# Designing a minibinder against an MntR family regulator

The target is an MntR family transcriptional regulator from Lachnospiraceae. Its binding site mixes exposed methionine, leucine and tyrosine side chains with charged residues and open stretches of backbone. A binder has to cover the nonpolar surface without stranding polar groups away from water or a partner.

Target sequence: MDPARGPEFRRSGKKRMRRRRQKRKAGKRTAERKRGWEMKAYETHESEENYLESILMLSIDHRNVRAIDIANMLGFSKPSVSVALKRLREEGKVEVDERGFLSLTETGLKIAQSTYEKHLVLTDVLVALGVNAYTASQDACRIEHVLSPESFSKIKEYYHAHCKVEPKV

Starting binder, 81 residues: NSEKKRLKFMAKEAKRLAKGLTPEEYKEFKKEYKYALKEYEKVMSGDGDDADAQIVIYMFYLLMLKFARAIQERKRAEEEA

Modelled complex:
């Protein structure tokens, strides 16, 4: 028995052969474009909130946080981090002092703390559904940016009622 | 390589973050940190590639995220009191 005997597999041989070759070429280009689009979109949204989260996490216990520490934590290049921090500074979310030390403004801190909760809850929900932790965390970061407060509130309620051992928060 | 350097950085920063934990929080942290450290040692001692290192980096990142939130929420409660 051929394990690929689904209805799609049983298309006419020549059509499937030609379609497969064209699909591979188009699929490769589409996959490269799609992968590039997904990487850019994910990186853009997660990077902004990941920057704020990273600054908050690294700032614990009064640690001085520099752009290089963010680059190390997130795995981004120094130029990319510099551009992102400039944007976050212009948006009033991050301050940089004369020594290059980063701090969150009140706005930036609020976003970082809200992102913590969404990230953890959504990751846990996806893991409970059977998604591995790495994939779940990546997807949670994408979802948290587009999720309304109402929808998140309901997801959190469902999670606490059905999926979880009691977290303190 | 560069991902192994990142992994070392993440393990160090996760351990440093533990300084802000209560004894009860640290007990929970220690269990999760030990698990992540076990995977860390596999990558650092073996032929782990960048993808293997990235997975463990994320384990430390998620660990840090969980306990950083706990610290920040406790500090906010103390300031309101």
């Amino acid at each position: 028995m051929d394990p690929a005997r689904g209805p799609e597999f049983r298309r006419s041989g020549k059509k499937r052969m030609r379609r497969r070759r064209q699909k591979r070429k188009a699929g490769k280009r589409t996959a490269e474009r799609k992968r590039g689009w997904e990487m850019k979109a994910y990186e853009t949204h997660e990077s902004e909130e990941n920057y704020l989260e990273s600054i908050l996490m690294l700032s614990i216990d009064h640690r001085n946080v520099r752009a290089i520490d963010i680059a190390n934590m997130l795995g981004f290049s120094k130029p990319s981090v510099s551009v992102a921090l400039k944007r976050l500074r212009e948006e009033g979310k991050v301050e940089v002092d004369e020594r290059g030390f980063l701090s969150l403004t009140e706005t930036g801190l609020k976003i970082a703390q809200s992102t913590y909760e969404k990230h953890l809850v959504l990751t846990d929900v996806l893991v409970a559904l059977g998604v591995n932790a790495y994939t779940a965390s990546q997807d949670a970061c994408r979802i948290e940016h587009v999720l309304s407060p109402e929808s998140f509130s309901k997801i959190k309620e469902y999670y606490h009622a059905h999926c979880k051992v009691e977290p303190k928060v | 390589n560069s991902e192994k350097k990142r992994l070392k950085f993440m393990a160090k920063e996760a351990k440093r973050l533990a300084k802000g934990l209560t004894p009860e929080e640290y007990k929970e942290f220690k269990k999760e940190y030990k698990y992540a450290l076990k995977e860390y040692e596999k990558v650092m001692s073996g032929d782990g590639d960048d993808a293997d290192a990235q997975i463990v980096i994320y384990m430390f990142y998620l660990l840090m995220l969980k306990f950083a939130r706990a610290i920040q929420e406790r500090k906010r409660a103390e300031e309101e009191a």

Structures and outcomes are all computational, so a prediction rather than an assay decides how each mutant ranks.

At the start, binder helix 1 lies against target Leu58, Arg63 and Met73, while helix 3 crosses target Met57, Tyr116 and His119. Mutations are always in the binder. Each mutant is made from the best design so far and compared with it, and its mutations are carried forward only where stated.

## The contact faces of helices 1 and 3

The mutant R6M, Y58R, L62V, A68E ranks far worse. It cannot be placed reliably on the target, so its contacts are unknown. Binder Arg6 had hydrogen-bonded to the backbone of target Asn72 and Met73, and Ala68 had rested against target Met57 and Tyr116. Losing those bonds or pushing a charge into that nonpolar spot could each be costly.

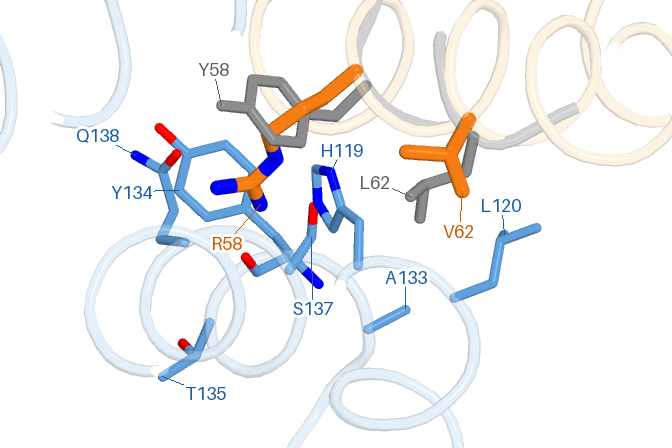
Y58R and L62V laid onto the earlier pose, with old side chains gray, new ones orange, and target residues including Tyr134, Ser137 and Gln138 blue. The close-ups each come from a single predicted structure, whose polar contacts are dashed; some don't hold up in repeat predictions, and the text doesn't count them.

R6Q with F9Y underperforms in silico. Binder Gln6 bonds to the backbone of target Met73 and Leu74, and Tyr9 gains a hydrogen bond to target Asp69 but leaves Leu58. As the binder shifts, helix 3 loses contacts with target Tyr116, His119 and Leu120, which may outweigh the new bond.

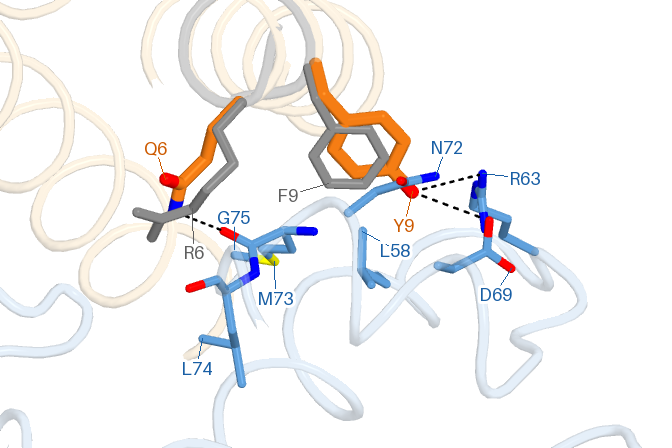
F9Y and R6Q near target Asp69, Met73 and Leu74, with the old binder laid onto the new pose.

Q54M, Y61F, A68V and I71A together are strongly disfavored by the calculation, and no dependable arrangement emerges. Binder Tyr61 had hydrogen-bonded to target Glu53, which a phenylalanine side chain cannot do, and Ile71 had covered target Ile60. These losses or crowding at position 68 may contribute.

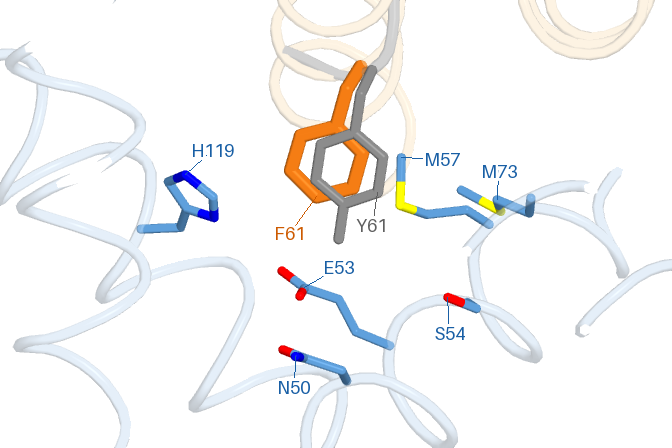
Y61F among target Glu53, Met57, Met73 and His119.

The pair A70L and Q72Y ranks better. Binder Gln72 met only target Leu56, whereas Tyr72 bonds to that residue's backbone and also lies against Ile60 and Tyr116. The ring plausibly covers this nonpolar patch more fully, although its effect is not isolated. Binder Leu70 makes no lasting contact, and Lys19 gains a salt bridge to target Asp61. Both mutations are carried forward.

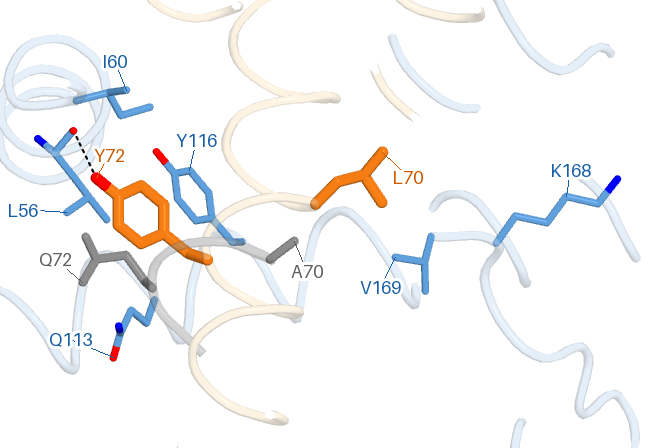
Q72Y and A70L with target Leu56, Ile60 and Tyr116.

Combining R6Q, Y58N, L62H and R69V outperforms the best design so far in silico. Binder Gln6 again bonds to the backbone of target Met73 and Leu74. On helix 3, Asn58 nearly releases target Gln138, His62 meets target His119 and Cys141, and Val69 stays on target Tyr116. Smaller side chains at 58 and 69 may let the helix settle differently, as binder Lys66 now reaches target Tyr116 too. All four mutations are kept.

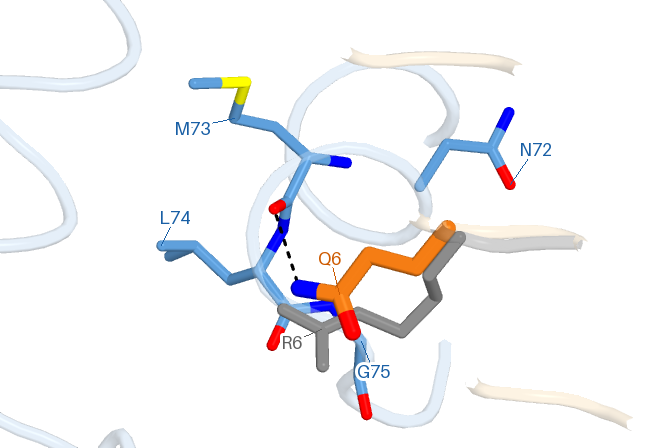
R6Q beside target Asn72 to Gly75, with the old binder laid onto the new pose.

## Helix 3 and the target's methionine patch

Q54M with E73K leaves the ranking essentially unchanged. Binder Gln54 only grazed target Tyr42, and Met54 has no regular partner. Position 73 skims target Gln113 with either charge, so both sites appear peripheral in this design.

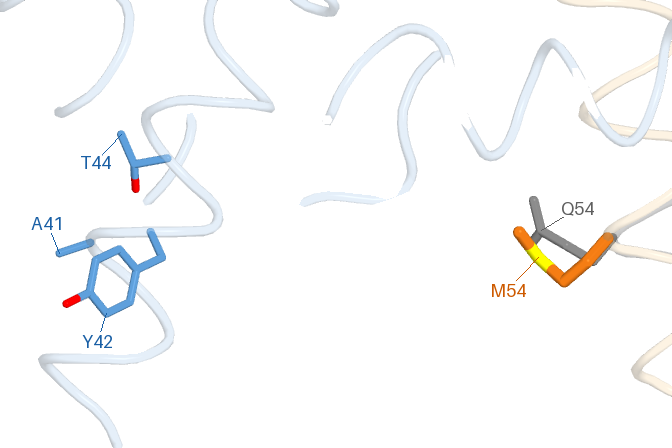
Q54M near target Ala41, Tyr42 and Thr44.

The mutant Q6L, D52F, M64V, K66I ranks far worse, with no trustworthy placement. Binder Leu6 cannot supply glutamine's hydrogen bonds, and the short, branched Val64 may not span target Met57 and Met73 as Met64 did. Neither effect can be separated from the other changes.

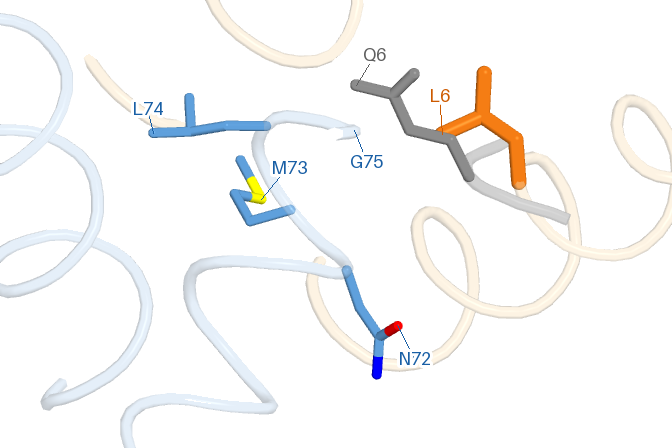
Q6L laid onto the earlier pose beside target Met73, Leu74 and Gly75.

M10S, N58L, V69L and Y72E together underperform by a wide margin in silico. The binder sits in a different way: position 10 loses target Met73, and position 69 moves from target Tyr116 to Ala133 and Tyr134. Binder Glu72 abandons target Leu56 and Leu109, a nonpolar patch that probably suits a ring better than a carboxylate.

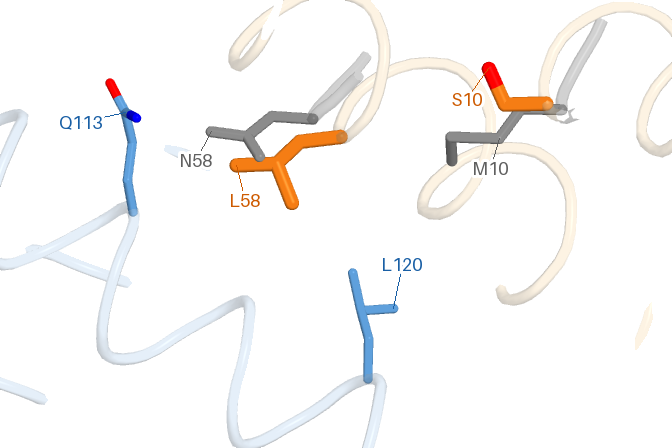
N58L and M10S with target Gln113 and Leu120, the old binder laid onto the new pose.

Q6M with Y61R ranks about level with the best design so far. Binder Met6 touches target Leu74 and Gly75 but gives up the backbone hydrogen bonds. Arg61 trades tyrosine's contact with target Met57 and Met73 for a salt bridge to Glu53 and hydrogen bonds to Ser54 and the Asn50 backbone. This polar corner seems to accept a cation, though gains and losses may be cancelling.

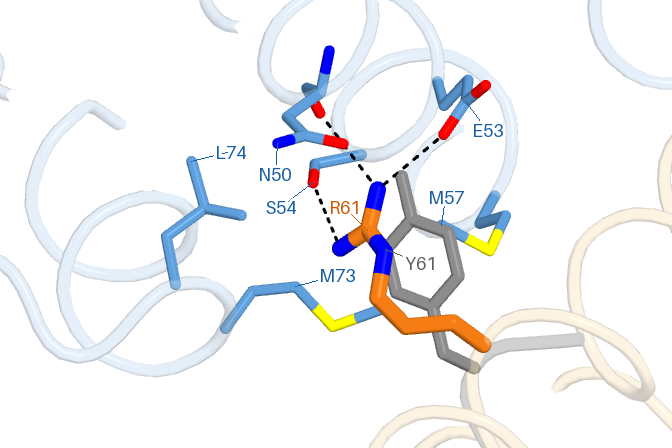
Y61R among target Asn50, Glu53 and Ser54.

## The Arg63 and Asp69 edge, and binder helix 2

The combination F9Y, E28L, K66A, I71V is favored by the calculation. Binder Tyr9 keeps its ring against target Asn72 and Met73 and adds hydrogen bonds to Arg63 and Asp69. The smaller Ala66 and Val71 draw back from target Tyr116 and Ile60. Helix 2 engages, with Leu28 on target Ala133 and Phe29 on target Ala133, Tyr134 and Ser137.

The broader interface may explain the gain, and all four mutations are kept. The binder now holds Gln6 and Tyr9, the pair that underperformed in the starting design, so their value appears to depend on the surrounding sequence.

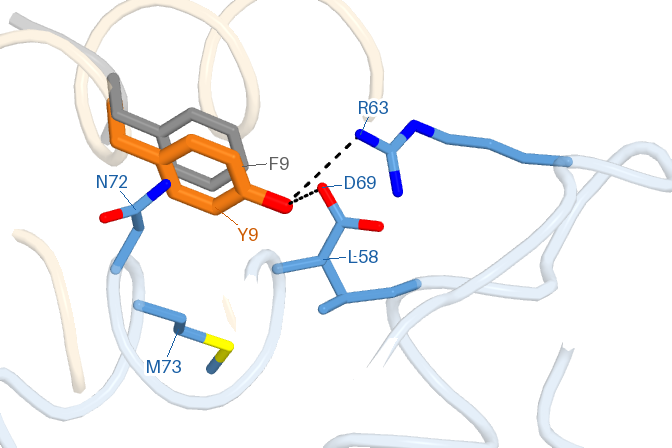
F9Y near target Arg63, Asp69 and Met73, with the old binder laid onto the new pose.

R16L, A51G, M64L and V69T give a mutant that ranks far worse and sits differently. Binder Arg16 had bonded to the backbone of target Met57 and Ile60, while Leu16 merely brushes target Asp61 and His62. Leu64 preserves the methionine contacts, but Thr69 loses target His119 and Leu120. Arginine's bonds may be worth its closeness to the like-charged target Arg63.

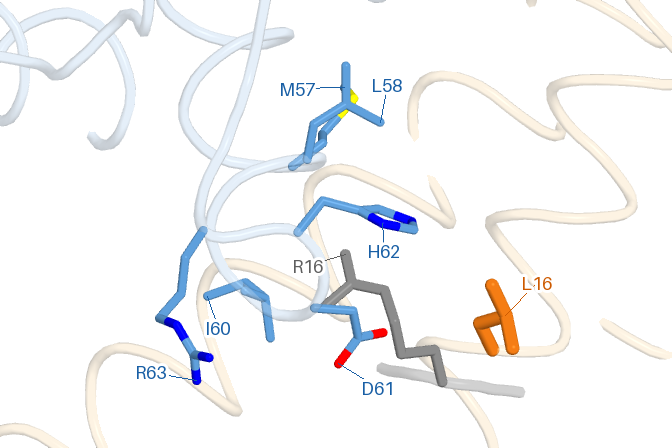
R16L beside target Met57, Ile60, Asp61, His62 and Arg63.

The set Q6R, Y9F, D50E, N58G is disfavored by the calculation. Binder Arg6 retains the backbone hydrogen bonds, and positions 50 and 58 had little contact to lose. Phe9 regains target Leu58 but drops the bonds to Arg63 and Asp69. The missing hydroxyl is a plausible cause, though glycine may also loosen helix 3.

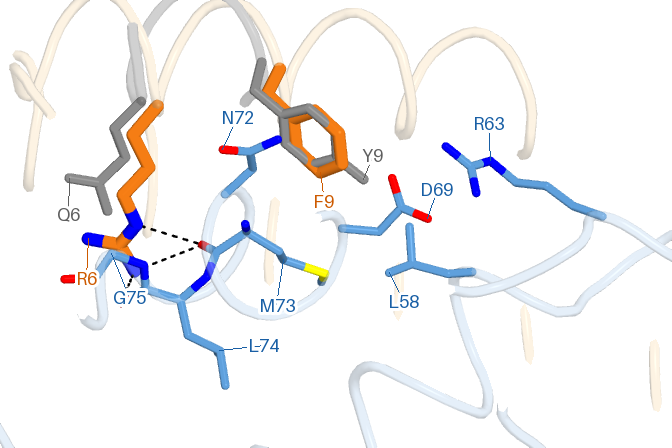
Y9F and Q6R with target Arg63, Asp69, Met73 and Leu74.

Y9R with E32R ranks worse. Binder Arg9 contacts only target Asn72, bonding to its backbone and leaving Arg63, Asp69 and Met73. Arg32 exchanges target Tyr134 for a salt bridge to Asp124 and contact with Pro167, while binder Leu28 slips off target Ala133. The new charge pair apparently does not repay these losses.

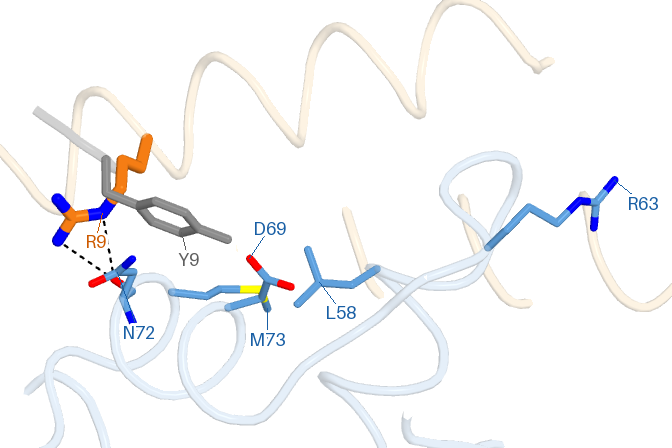
Y9R near target Arg63, Asp69 and Asn72.

E24V and F29Y together underperform in silico. Binder position 24 stays out of the interface. Tyr29 hydrogen-bonds to target Tyr116 instead of lying on Ala133, Tyr134 and Ser137, and binder Leu28 and Glu32 lose their partners too. The added hydroxyl may draw helix 2 away from its patch.

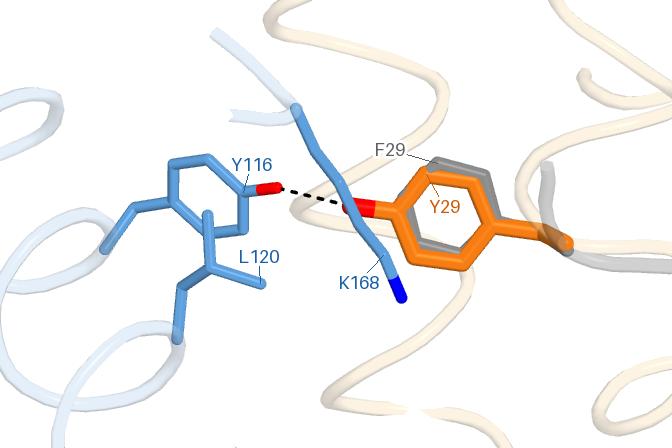
F29Y with target Tyr116, Leu120 and Lys168, the old binder laid onto the new pose.

## The target's Tyr116 face and Ile60 loop

A66P with L70I is heavily disfavored by the calculation. Both binder positions had only glancing contacts, and Pro66 actually gains target Tyr116, so local contacts do not explain the drop. Proline lacks the backbone NH that a helix needs and probably distorts helix 3. Contacts on both other helices are lost as the binder shifts.

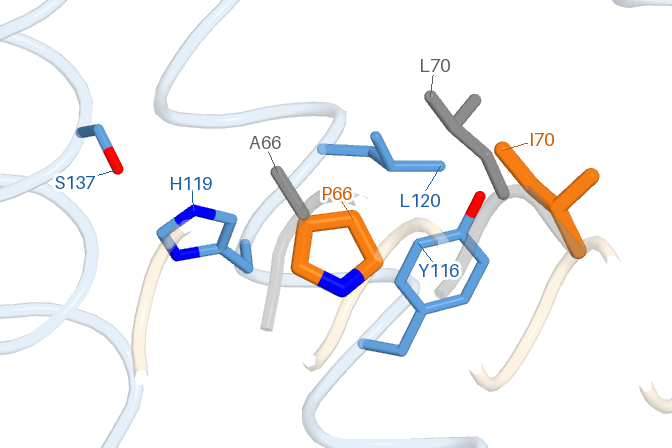
A66P and L70I near target Tyr116, His119 and Leu120.

The mutant Q6K, V69L, Y72L, R76Q ranks far worse. Binder Tyr72 had hydrogen-bonded to target Gln113 and lain against Leu56 and Tyr116, whereas Leu72 moves to target Ile60 and Leu109. Leu69 leaves target His119 and Leu120, Gln76 releases target Gln113, and Lys6 keeps its backbone bond only with target Leu74. The cost is likely spread over several sites.

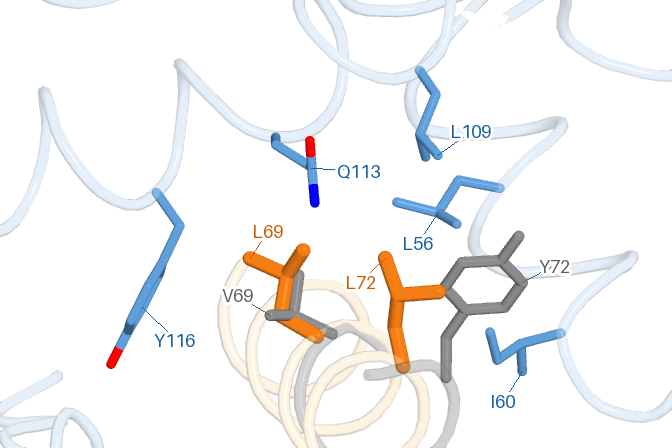
Y72L and V69L with target Ile60, Leu109, Gln113 and Tyr116, the old binder laid onto the new pose.

K5T, R16L, L17R and A66Y together underperform badly in silico. Binder Leu16 loses arginine's hold on the target backbone, although Arg17 now bonds to the backbone of target Met57. Position 17 no longer covers target Ile60, binder Tyr9 loses target Asp69, and Thr5 and Tyr66 offer little contact. Both mutants containing R16L rank far worse, which suggests a role for Arg16 without isolating it.

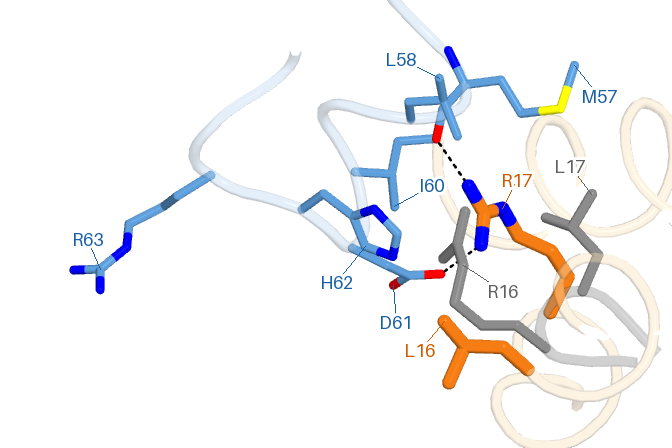
L17R and R16L beside target Met57, Ile60 and Arg63.

## The whole interface

The best design overall carries R6Q, F9Y, E28L, Y58N, L62H, K66A, R69V, A70L, I71V and Q72Y. It ranks far better than the start, and its interface is predicted with confidence.

Final sequence: NSEKKQLKYMAKEAKRLAKGLTPEEYKLFKKEYKYALKEYEKVMSGDGDDADAQIVINMFYHLMLAFAVLVYERKRAEEEA

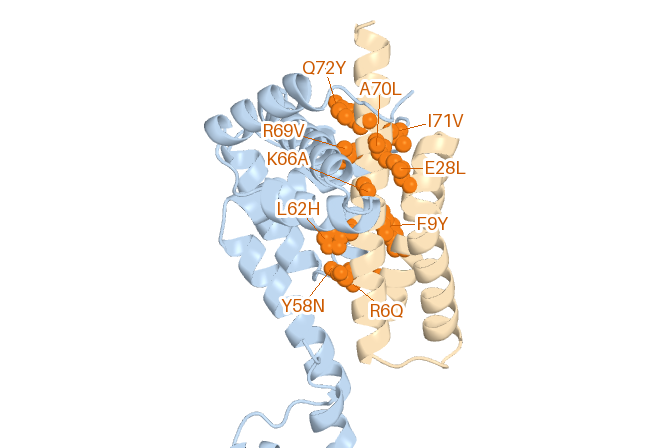
The final complex, with the target pale blue, the binder pale orange, and side chains that differ from the start as orange spheres.

The predictions favor a nonpolar center bordered by hydrogen bonds, though the mutations came in groups and each position's preference is an inference. In the center, binder Leu17, Met64, Leu65 and a small Ala68 cover target Met57, and Tyr61 joins Met64 on target Met73. A compact, nonpolar Val69 fits against target Tyr116, His119 and Leu120. On helix 2, hydrophobic Leu28 and Phe29 extend the interface to the patch around target Ala133.

At the border, the calculation prefers tyrosine at binder positions 9 and 72, where a ring covers surface while the side chain bonds to target Arg63 and Asp69, or to Gln113, respectively. It also leans toward donors for the target backbone, with arginine at 16 and glutamine at 6, although methionine at 6 is tolerated alongside Arg61.

The changes to avoid are those seen in disfavored mutants: proline within helix 3, glutamate at 68 or 72, leucine at 16, loss of the ring at 9 or 72, and new polar contacts that come at the expense of helix 2's packing.